Student: The target is a bacterial two-component system response regulator: MSAKEKTILIVDDELEVSELFSEMLTLVGFQVRSSHHYQHAIESINTSPPDGIVLDVMMPETSGLEVLNFVRKHPIYRDIPVVIVSSKGFPVDIDNGVKAGANIYLTKPVSFPDLTRAVQNALQASR

The starting antibody Fv, with each chain numbered sequentially, is: VH: DVKLVESGGGLVKLGGSLKLSCAASGFTFSKHFMSWVRQTPEKRLELVAVIANVGGAAYYPDTVKGRFTISRDNAQNTLYLQMSSLKSEDTALYYCARKGLVGISGLDYWGQGTTLTVSS VL: DVVMTQTPLSLPVSLGDQASISCRSSQSLEQGEDPPKLHWYLQKPGQSPKLLIYKVSNRASGVPDRFSGSGSGTDFTLKISRVEAEDLGVYFCSQGTFLPYTFGGGTKLEIK

Predicted starting complex, target first:
């Protein structure tokens, strides 16, 4: 099975972080698309649902968990894998993300192997 | 001063093997993705391989996949390209190229290149 | 692979002229809200390529402001407002959105 056919949506308001994650995921064969705002992420999902989402929950003005809630409540998108990447690494933060429906929670800074493995594992488990 | 110096090119027979090296200095090598790009005799530029900043993950176009291996030694600031099963279409000038840091996605510094000639 | 098509292949100019080079990709280079990874390189005679413009319109360090880039989707343009002798050489566009990275065939900027 080729990772080249899978599209990952990155939702992160930090442009340099988004670009770094895009480069990491592209190198291992994913197609990558980015949204830097909660509303634009939802519009992107509705226009063309991705195979997986990498989501930063620490966005200004809104919580990235709103994107996760939208996905999990939606009758069609509810099973799309979501990997949270966040600077919040306390056990309660991780537990909240997982309880909200995230498949995997990663604490920043994120290494190349950790990000790519998390995305690949999330995609495989959601089949 | 950013410096990339390729070496190891030469004349090799069809089916032969050769290893290229690229010595890097003047920047933090371990922060950058690195690439090999070749310029054919027709002056076309072609990606040969890309390697992540800490190694381990690499990409190869189908034209070289299975025959070429990119690697790096971050302790020695050196990039490598091991080539095997060489074909005439591999004849080219091989550049070591640095990918810019996040924010600059292009190949922001290129070495002077080393020439590979594959003869029958 | 994404095919990058440059026009013209050769562009004769007089010093001080404006020059314009076109680059078209075989598919859209848009990545959602991020700028397309469309880059321009200049290869002067006997030299390796040097990054000139990255992500459509951003000048690399040390590149004079007479160089500007524009475009979106599949259609991109490099402009030089007043050509100087140091600008002569071969210009390549490149896309970094998809692997493998691919390059245009080049446009040679030369004196009439």
């Amino acid at each position: 099975m080729s990772a080249k056919e899978k599209t990952i949506l990155i939702v992160d308001d930090e442009l340099e972080v988004s670009e770094l994650f895009s480069e990491m995921l592209t190198l291992v064969g994913f197609q990558v698309r980015s949204s830097h705002h909660y509303q634009h992420a939802i519009e992107s999902i509705n226009t063309s649902p991705p195979d997986g989402i990498v989501l930063d929950v620490m966005m200004p003005e809104t919580s990235g968990l709103e994107v996760l809630n939208f996905v999990r409540k939606h009758p069609i998108y509810r099973d799309i894998p979501v990997v949270i990447v966040s600077s919040k690494g306390f056990p309660v933060d991780i537990d909240n993300g997982v309880k909200a429906g995230a498949n995997i929670y990663l604490t920043k800074p994120v290494s190349f192997p950790d990000l790519t493995r998390a995305v690949q594992n999330a995609l495989q488990a959601s089949r | 001063d950013v410096k990339l110096v390729e070496s190891g090119g030469g004349l090799v027979k069809l089916g032969g093997s050769l290893k290229l090296s690229c010595a890097a200095s003047g920047f933090t090598f371990s922060k950058h993705f690195m690439s090999w790009v070749r310029q054919t005799p027709e002056k076309r530029l072609e990606l040969v391989a890309v390697i992540a900043n800490v190694g381990g993950a690499a990409y190869y176009p189908d034209t070289v996949k299975g025959r070429f291996t990119i690697s790096r030694d971050n302790a020695q600031n050196t990039l490598y390209l091991q080539m095997s099963s060489l074909k005439s279409e591999d004849t080219a000038l091989y550049y070591c190229a640095r990918k810019g840091l996040v924010g600059i996605s292009g190949l922001d510094y290129w070495g002077q290149g080393t020439t590979l000639t594959v003869s029958s | 692979d994404v095919v990058m098509t440059q026009t013209p292949l050769s562009l004769p100019v007089s010093l001080g002229d404006q020059a314009s080079i076109s680059c078209r990709s075989s598919q859209s280079l848009e990545q959602g809200e991020d700028p397309p990874k469309l880059h321009w390189y200049l290869q002067k005679p006997g030299q390796s390529p040097k990054l000139l413009i990255y992500k459509v319109s951003n000048r690399a360090s040390g590149v004079p402001d007479r160089f500007s880039g524009s475009g979106s989707g599949t259609d991109f343009t490099l402009k030089i407002s007043r050509v100087e002798a140091e600008d002569l050489g071969v210009y390549f566009c490149s896309q970094g959105t998809f692997l493998p990275y691919t390059f245009g065939g080049g446009t040679k900027l030369e004196i009439k």

All structures and binding outcomes here are computed predictions, not measurements.

The first round is HC Tyr59Leu + LC Gly32Leu. Tyr59 grazes target Leu27, and Gly32 skims target Arg33 and Ser34. What is this likely to do to binding?

Tutor: Likely diminish it greatly. No reliable binding arrangement emerges, so contacts cannot tell us which mutation is responsible. The starting design remains the current lead.

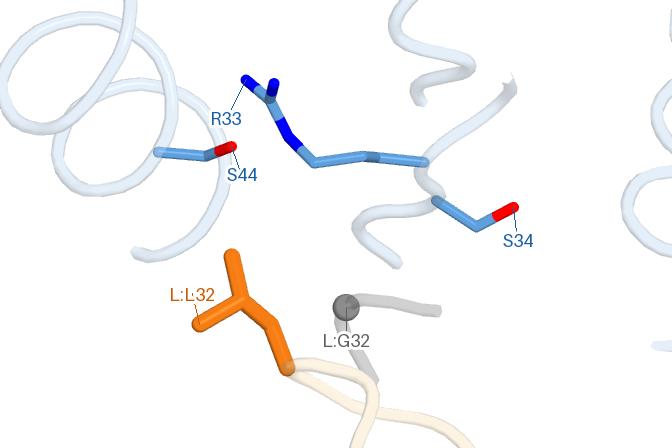
LC Gly32Leu near target Arg33, Ser34 and Ser44, with old side chains in gray, new ones in orange and target residues in blue. In every panel, a dashed line is a polar contact in that particular model; the description keeps to bonds found in a majority of the models.

Student: In HC Ile104Asn + LC Phe98Asp, Ile104 brushes target Glu19 and Phe98 rests against target Gln31. How would you describe the impact?

Tutor: Negligible, most likely, so neither is kept. Asn104 has no lasting contact and Asp98 hardly reaches Gln31, while HC Ser105 gains a hydrogen bond to Glu19. Neither original side chain seems essential.

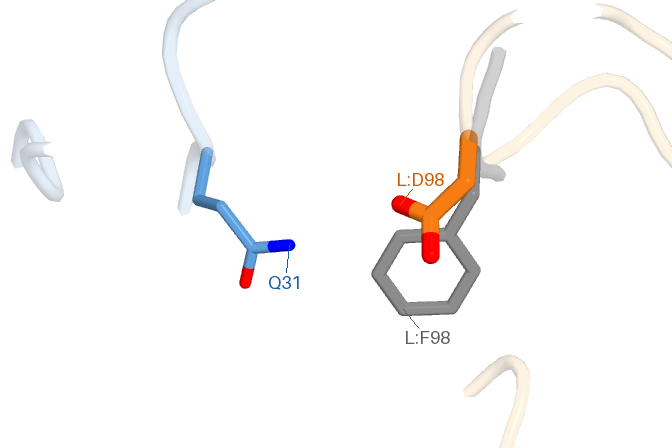
LC Phe98Asp beside target Gln31.

Student: What does HC Tyr59Ile + HC Val102Glu do to the strength of the complex? Tyr59 grazes target Leu27, and Val102 sits against target Glu16 and Leu20.

Tutor: It is predicted to weaken it severely, with no dependable placement of the antibody. A carboxylate near target Glu16 and Glu19 could be repelled, though Ile59 may also contribute.

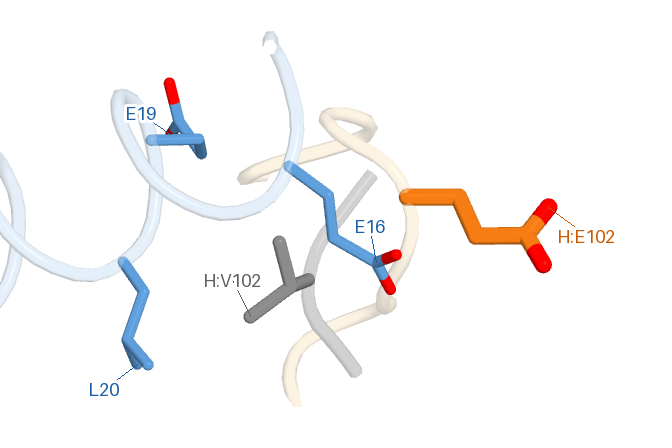
HC Val102Glu with target Glu16, Glu19 and Leu20.

Student: Next is HC Lys99Leu + LC Gly32Ala. Lys99 forms a salt bridge with target Glu23, and Gly32 skims target Arg33 and Ser34. What's the likely effect?

Tutor: Binding likely falls sharply, and again the arrangement is uncertain. Leucine cannot form that salt bridge, and even alanine may restrict a loop that relies on glycine's flexibility. We stay with the starting design.

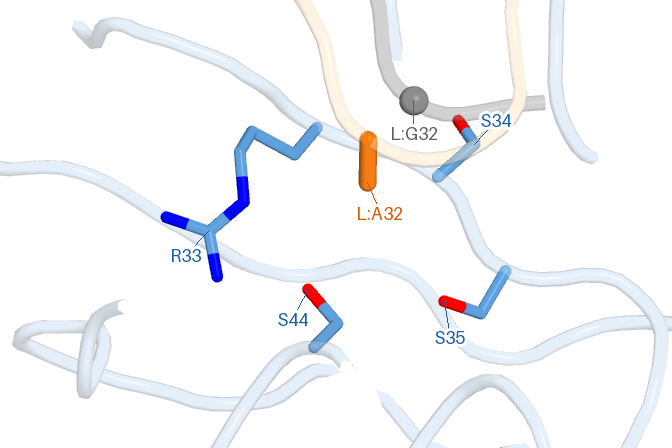
LC Gly32Ala near target Arg33, Ser34 and Ser35.

Student: HC Ala57, in CDR-H2, touches target Phe112, and HC Val102, in CDR-H3, meets target Glu16 and Leu20. How would you describe the impact of HC Ala57Pro + HC Val102Ile?

Tutor: Positive, most likely, and this becomes the current lead. Pro57 reaches target Leu27 and Val28 as well as Phe112, and Ile102 adds Glu19, although HC Phe33 and Lys99 lose their packing against target Glu23. Slightly larger nonpolar side chains plausibly cover the helices better, but the credit cannot be divided.

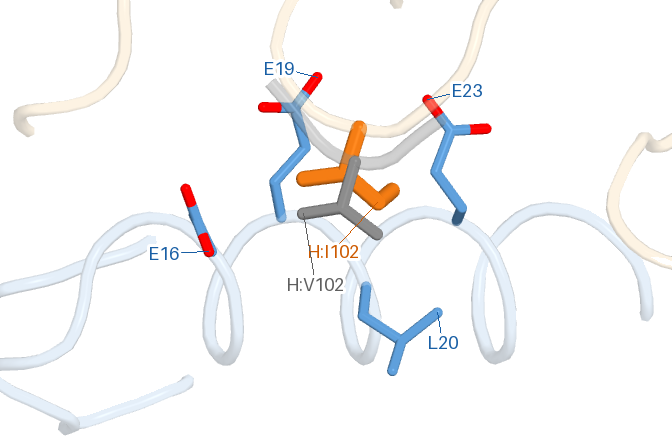
HC Val102Ile with target Glu16, Glu19, Leu20 and Glu23.

Student: LC Leu99, in CDR-L3, lies against target Thr26 and Leu27. What does LC Leu99Gln do to the complex?

Tutor: It strengthens it in the prediction and joins the current lead. Gln99 touches target Leu27 and Gly29 and hydrogen-bonds to the Leu27 backbone. Its amide probably suits the end of this helix, where backbone carbonyls are available. HC Tyr59 also settles against Leu27, LC Tyr101 meets target Thr26, and LC Lys37 bonds to target Ser22.

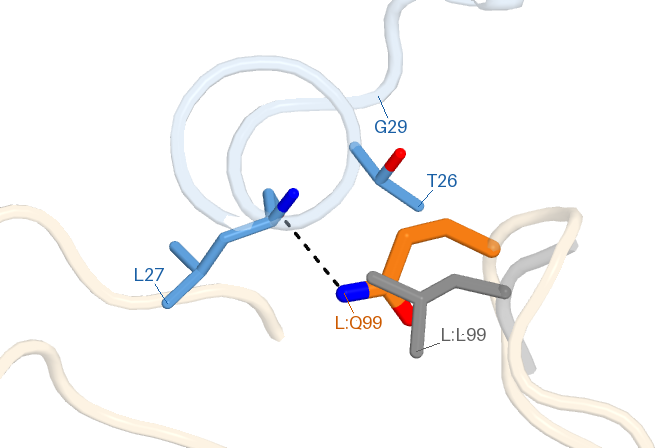
LC Leu99Gln with target Thr26, Leu27 and Gly29.

Student: What is HC Val54Thr + LC Gly32Pro likely to do? Val54 only brushes target Pro113, and Gly32 skims target Arg33 and Ser34.

Tutor: Likely diminish binding greatly, so both are dropped. Thr54 grazes target Phe112, and Pro32 presses against Arg33. Despite some new contacts nearby, LC Gln31 and Glu33 lose their backbone pairing with target Ser34, and LC Asp34 loses its bond to that serine. Proline may distort CDR-L1 where it follows the target's strand.

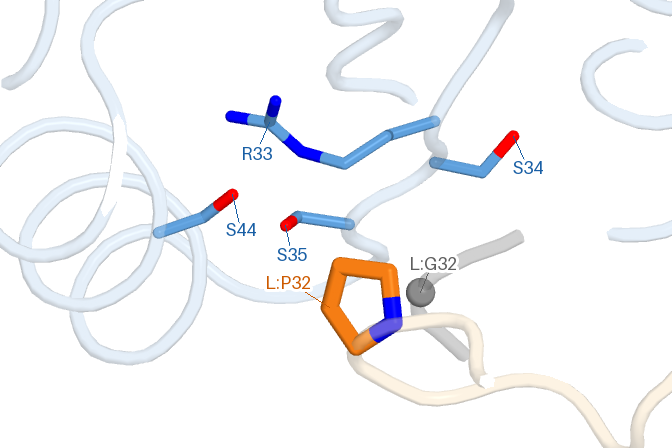
LC Gly32Pro near target Arg33, Ser34 and Ser35.

Student: And the impact of HC Tyr59Trp + LC Gly32Arg? Tyr59 now rests on target Leu27, while Gly32 lies lightly by target Arg33 and Ser34.

Tutor: Strongly negative, most likely. Trp59 keeps Leu27, and Arg32 touches target Ser44 and forms a salt bridge with target Glu43. But the antibody shifts, and the backbone pairing with Ser34 is lost again. Every Gly32 replacement so far has fared badly, suggesting that the loop needs glycine, though each came with another mutation. The current lead stands.

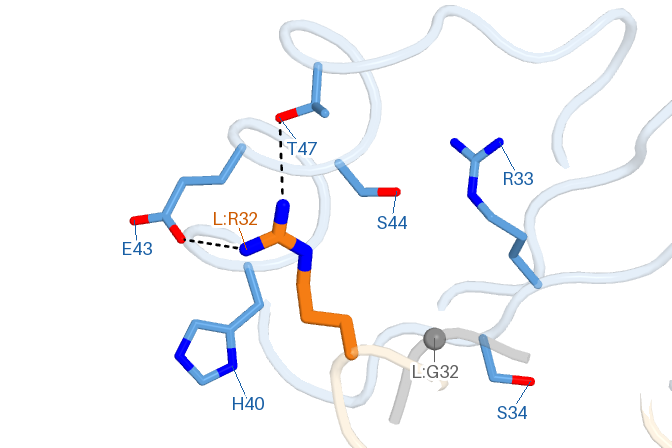
LC Gly32Arg with target Arg33, Ser34, Glu43 and Ser44.

Student: LC Asp34 hydrogen-bonds to target Ser34 and His36, and LC Thr97 grazes target Thr26. What does LC Asp34Asn + LC Thr97Asn do to the complex?

Tutor: It is predicted to strengthen it, and both enter the current lead. Asn34 keeps those bonds, adds target Ser18, and fits closer to Ser34, bonding to it through the backbone too. LC Gln31 and Glu33 also gain bonds to Ser34, while Asn97 still only grazes Thr26. The richer network may explain the gain, but this pair cannot show which mutation produces it.

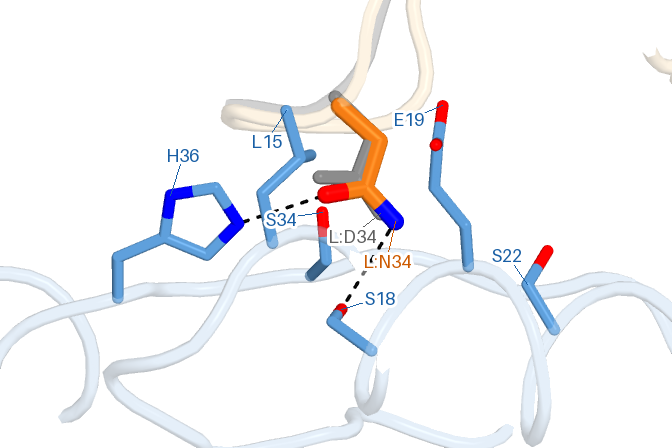
LC Asp34Asn with target Ser18, Ser34 and His36.

Student: What is the reversal, LC Asn34Asp, likely to do, given Asn34's bonds to target Ser18, Ser34 and His36?

Tutor: Likely nothing, so Asn34 stays. Aspartate makes the same contacts, while LC Glu33 loses a backbone bond to Ser34 and LC Lys37 meets target Glu23. The amide therefore seems unnecessary. That hints that Thr97Asn mattered in the previous round, although its faint contact does not explain how.

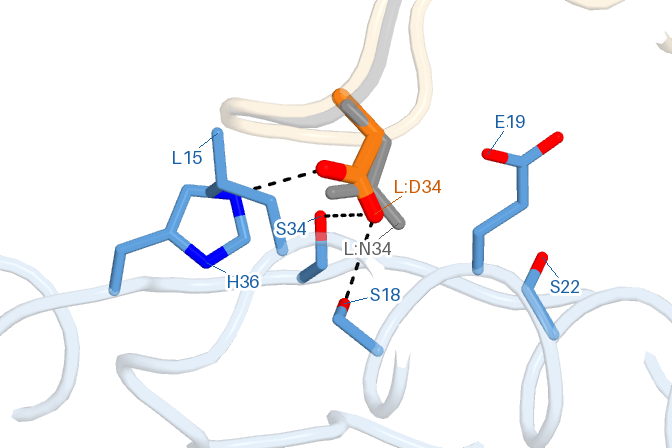
LC Asn34Asp with target Ser18, Ser34 and His36.

Student: HC Lys99 pairs with target Glu23, and LC Tyr101 leans on target Thr26. How would you describe the impact of HC Lys99Arg + LC Tyr101His?

Tutor: Negative, most likely, and neither is kept. Arg99 preserves the salt bridge, but His101 scarcely reaches Thr26. HC Ile102 trades target Glu16 for Glu19 and Glu23, and CDR-L1 loses some bonds to target Ser34. Either the bulkier arginine or the smaller ring could disturb the fit.

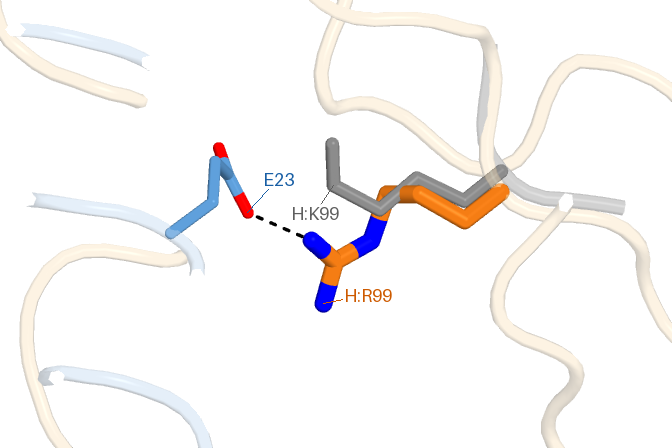
HC Lys99Arg beside target Glu23.

Student: What does HC Pro57Tyr + LC Phe98Leu do to the complex? Pro57 contacts target Val28 and Phe112, and Phe98 contacts target Gln31.

Tutor: Nothing notable is predicted, so the current lead holds. Tyr57 keeps Phe112 and gives up Val28, but reaches target Pro113 and hydrogen-bonds to target Arg117. Leu98 still touches Gln31. Both sites appear tolerant, and a new hydrogen bond need not bring a gain.

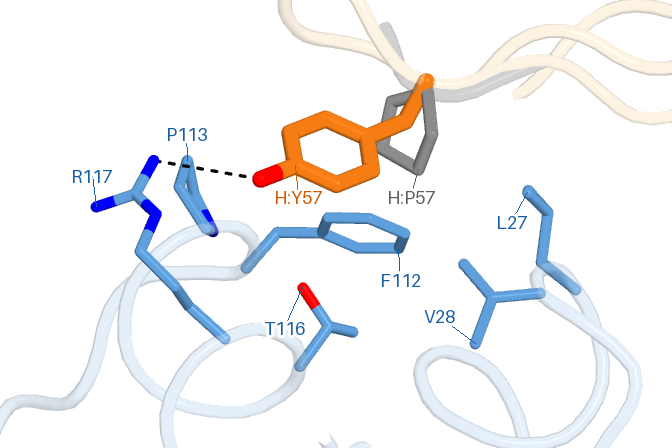
HC Pro57Tyr with target Val28, Phe112, Pro113 and Arg117.

Student: Now take HC Tyr59Leu + HC Lys99His. Tyr59 makes only light contact with target Leu27 here, and Lys99 bridges to target Glu23. What's likely to happen to binding?

Tutor: It likely diminishes, and both are discarded. Leu59 nestles against Leu27, but His99 has no stable partner, even as LC Tyr101 bonds to Glu23. LC Gln99 also loses its bond to Leu27. Shorter and mostly uncharged, histidine is probably a poor substitute for lysine, though Leu59 may share the blame.

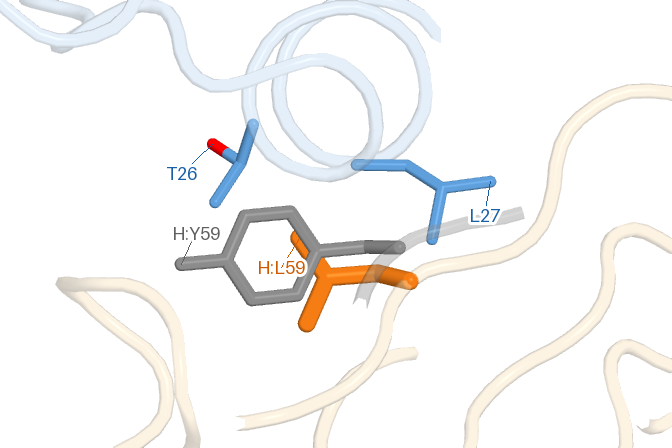
HC Tyr59Leu near target Thr26 and Leu27.

Student: What about the impact of HC Pro57Ser + HC Tyr59His? Pro57 sits against target Val28 and Phe112, and Tyr59 brushes target Leu27.

Tutor: Negligible, most likely, leaving the current lead unchanged. Ser57 retains Phe112, and His59 skims Leu27 and Val28. Apparently neither proline nor tyrosine is required here.

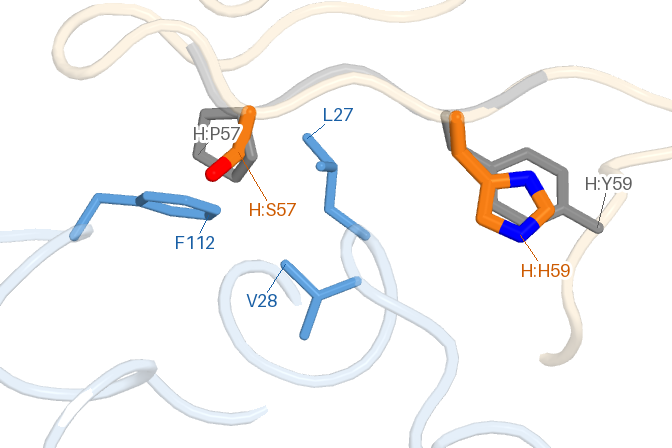
HC Pro57Ser + HC Tyr59His with target Leu27, Val28 and Phe112.

Student: Consider HC Pro57Met + LC Glu33Ile. Pro57 touches target Val28 and Phe112. Glu33 pairs with the target's Ser34 backbone, lies along Ser35, and hydrogen-bonds to His40 and the His36 backbone. What happens to the strength of the complex?

Tutor: It is predicted to weaken greatly. Met57 touches target Phe112 and Thr116. Ile33 rests against Ser35 and His36 but makes none of the hydrogen bonds, and LC Asn34 loosens its hold on Ser34. Since position 57 has tolerated other residues, losing the glutamate is the likelier cause.

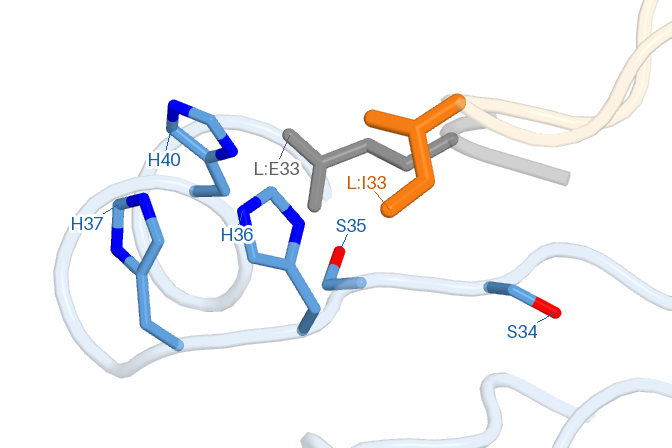
LC Glu33Ile with target Ser34, Ser35, His36 and His40.

Student: Which design comes out best overall?

Tutor: The current lead, carrying HC Ala57Pro + HC Val102Ile + LC Asp34Asn + LC Thr97Asn + LC Leu99Gln. It is predicted to bind far better than the starting design, with a confidently modelled interface: VH: DVKLVESGGGLVKLGGSLKLSCAASGFTFSKHFMSWVRQTPEKRLELVAVIANVGGPAYYPDTVKGRFTISRDNAQNTLYLQMSSLKSEDTALYYCARKGLIGISGLDYWGQGTTLTVSS VL: DVVMTQTPLSLPVSLGDQASISCRSSQSLEQGENPPKLHWYLQKPGQSPKLLIYKVSNRASGVPDRFSGSGSGTDFTLKISRVEAEDLGVYFCSQGNFQPYTFGGGTKLEIK

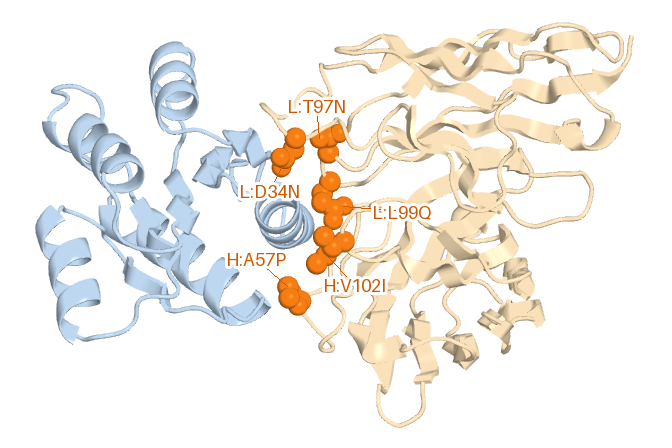
The final complex, with the target in pale blue, the binder in pale orange and side chains that differ from the start as orange spheres.

Student: So what does this target want from a binder?

Tutor: The predictions favor a polar CDR-L1 running along target Ser34 to His36, with LC Gln31 pairing through its backbone, glycine at LC 32, glutamate at LC 33, and asparagine or aspartate at LC 34. They favor lysines at HC 99 and LC 55, opposite target Glu23 and Glu19.

On the nonpolar side, HC Phe33, Val50, Ala52 and Pro57 cover target Leu27, Val28 and Phe112, while HC Ile102 meets Leu20 and LC Tyr101 meets Thr26. Glutamine at LC 99, bonding to the Leu27 backbone, is the clearest single gain, and asparagine at LC 97 seems worth keeping. HC 57 and LC 98 allow variety.

Although the evidence comes from paired mutations, the predictions argue against replacing LC Gly32 or HC Lys99, making LC 33 hydrophobic, or placing an acid at HC 102.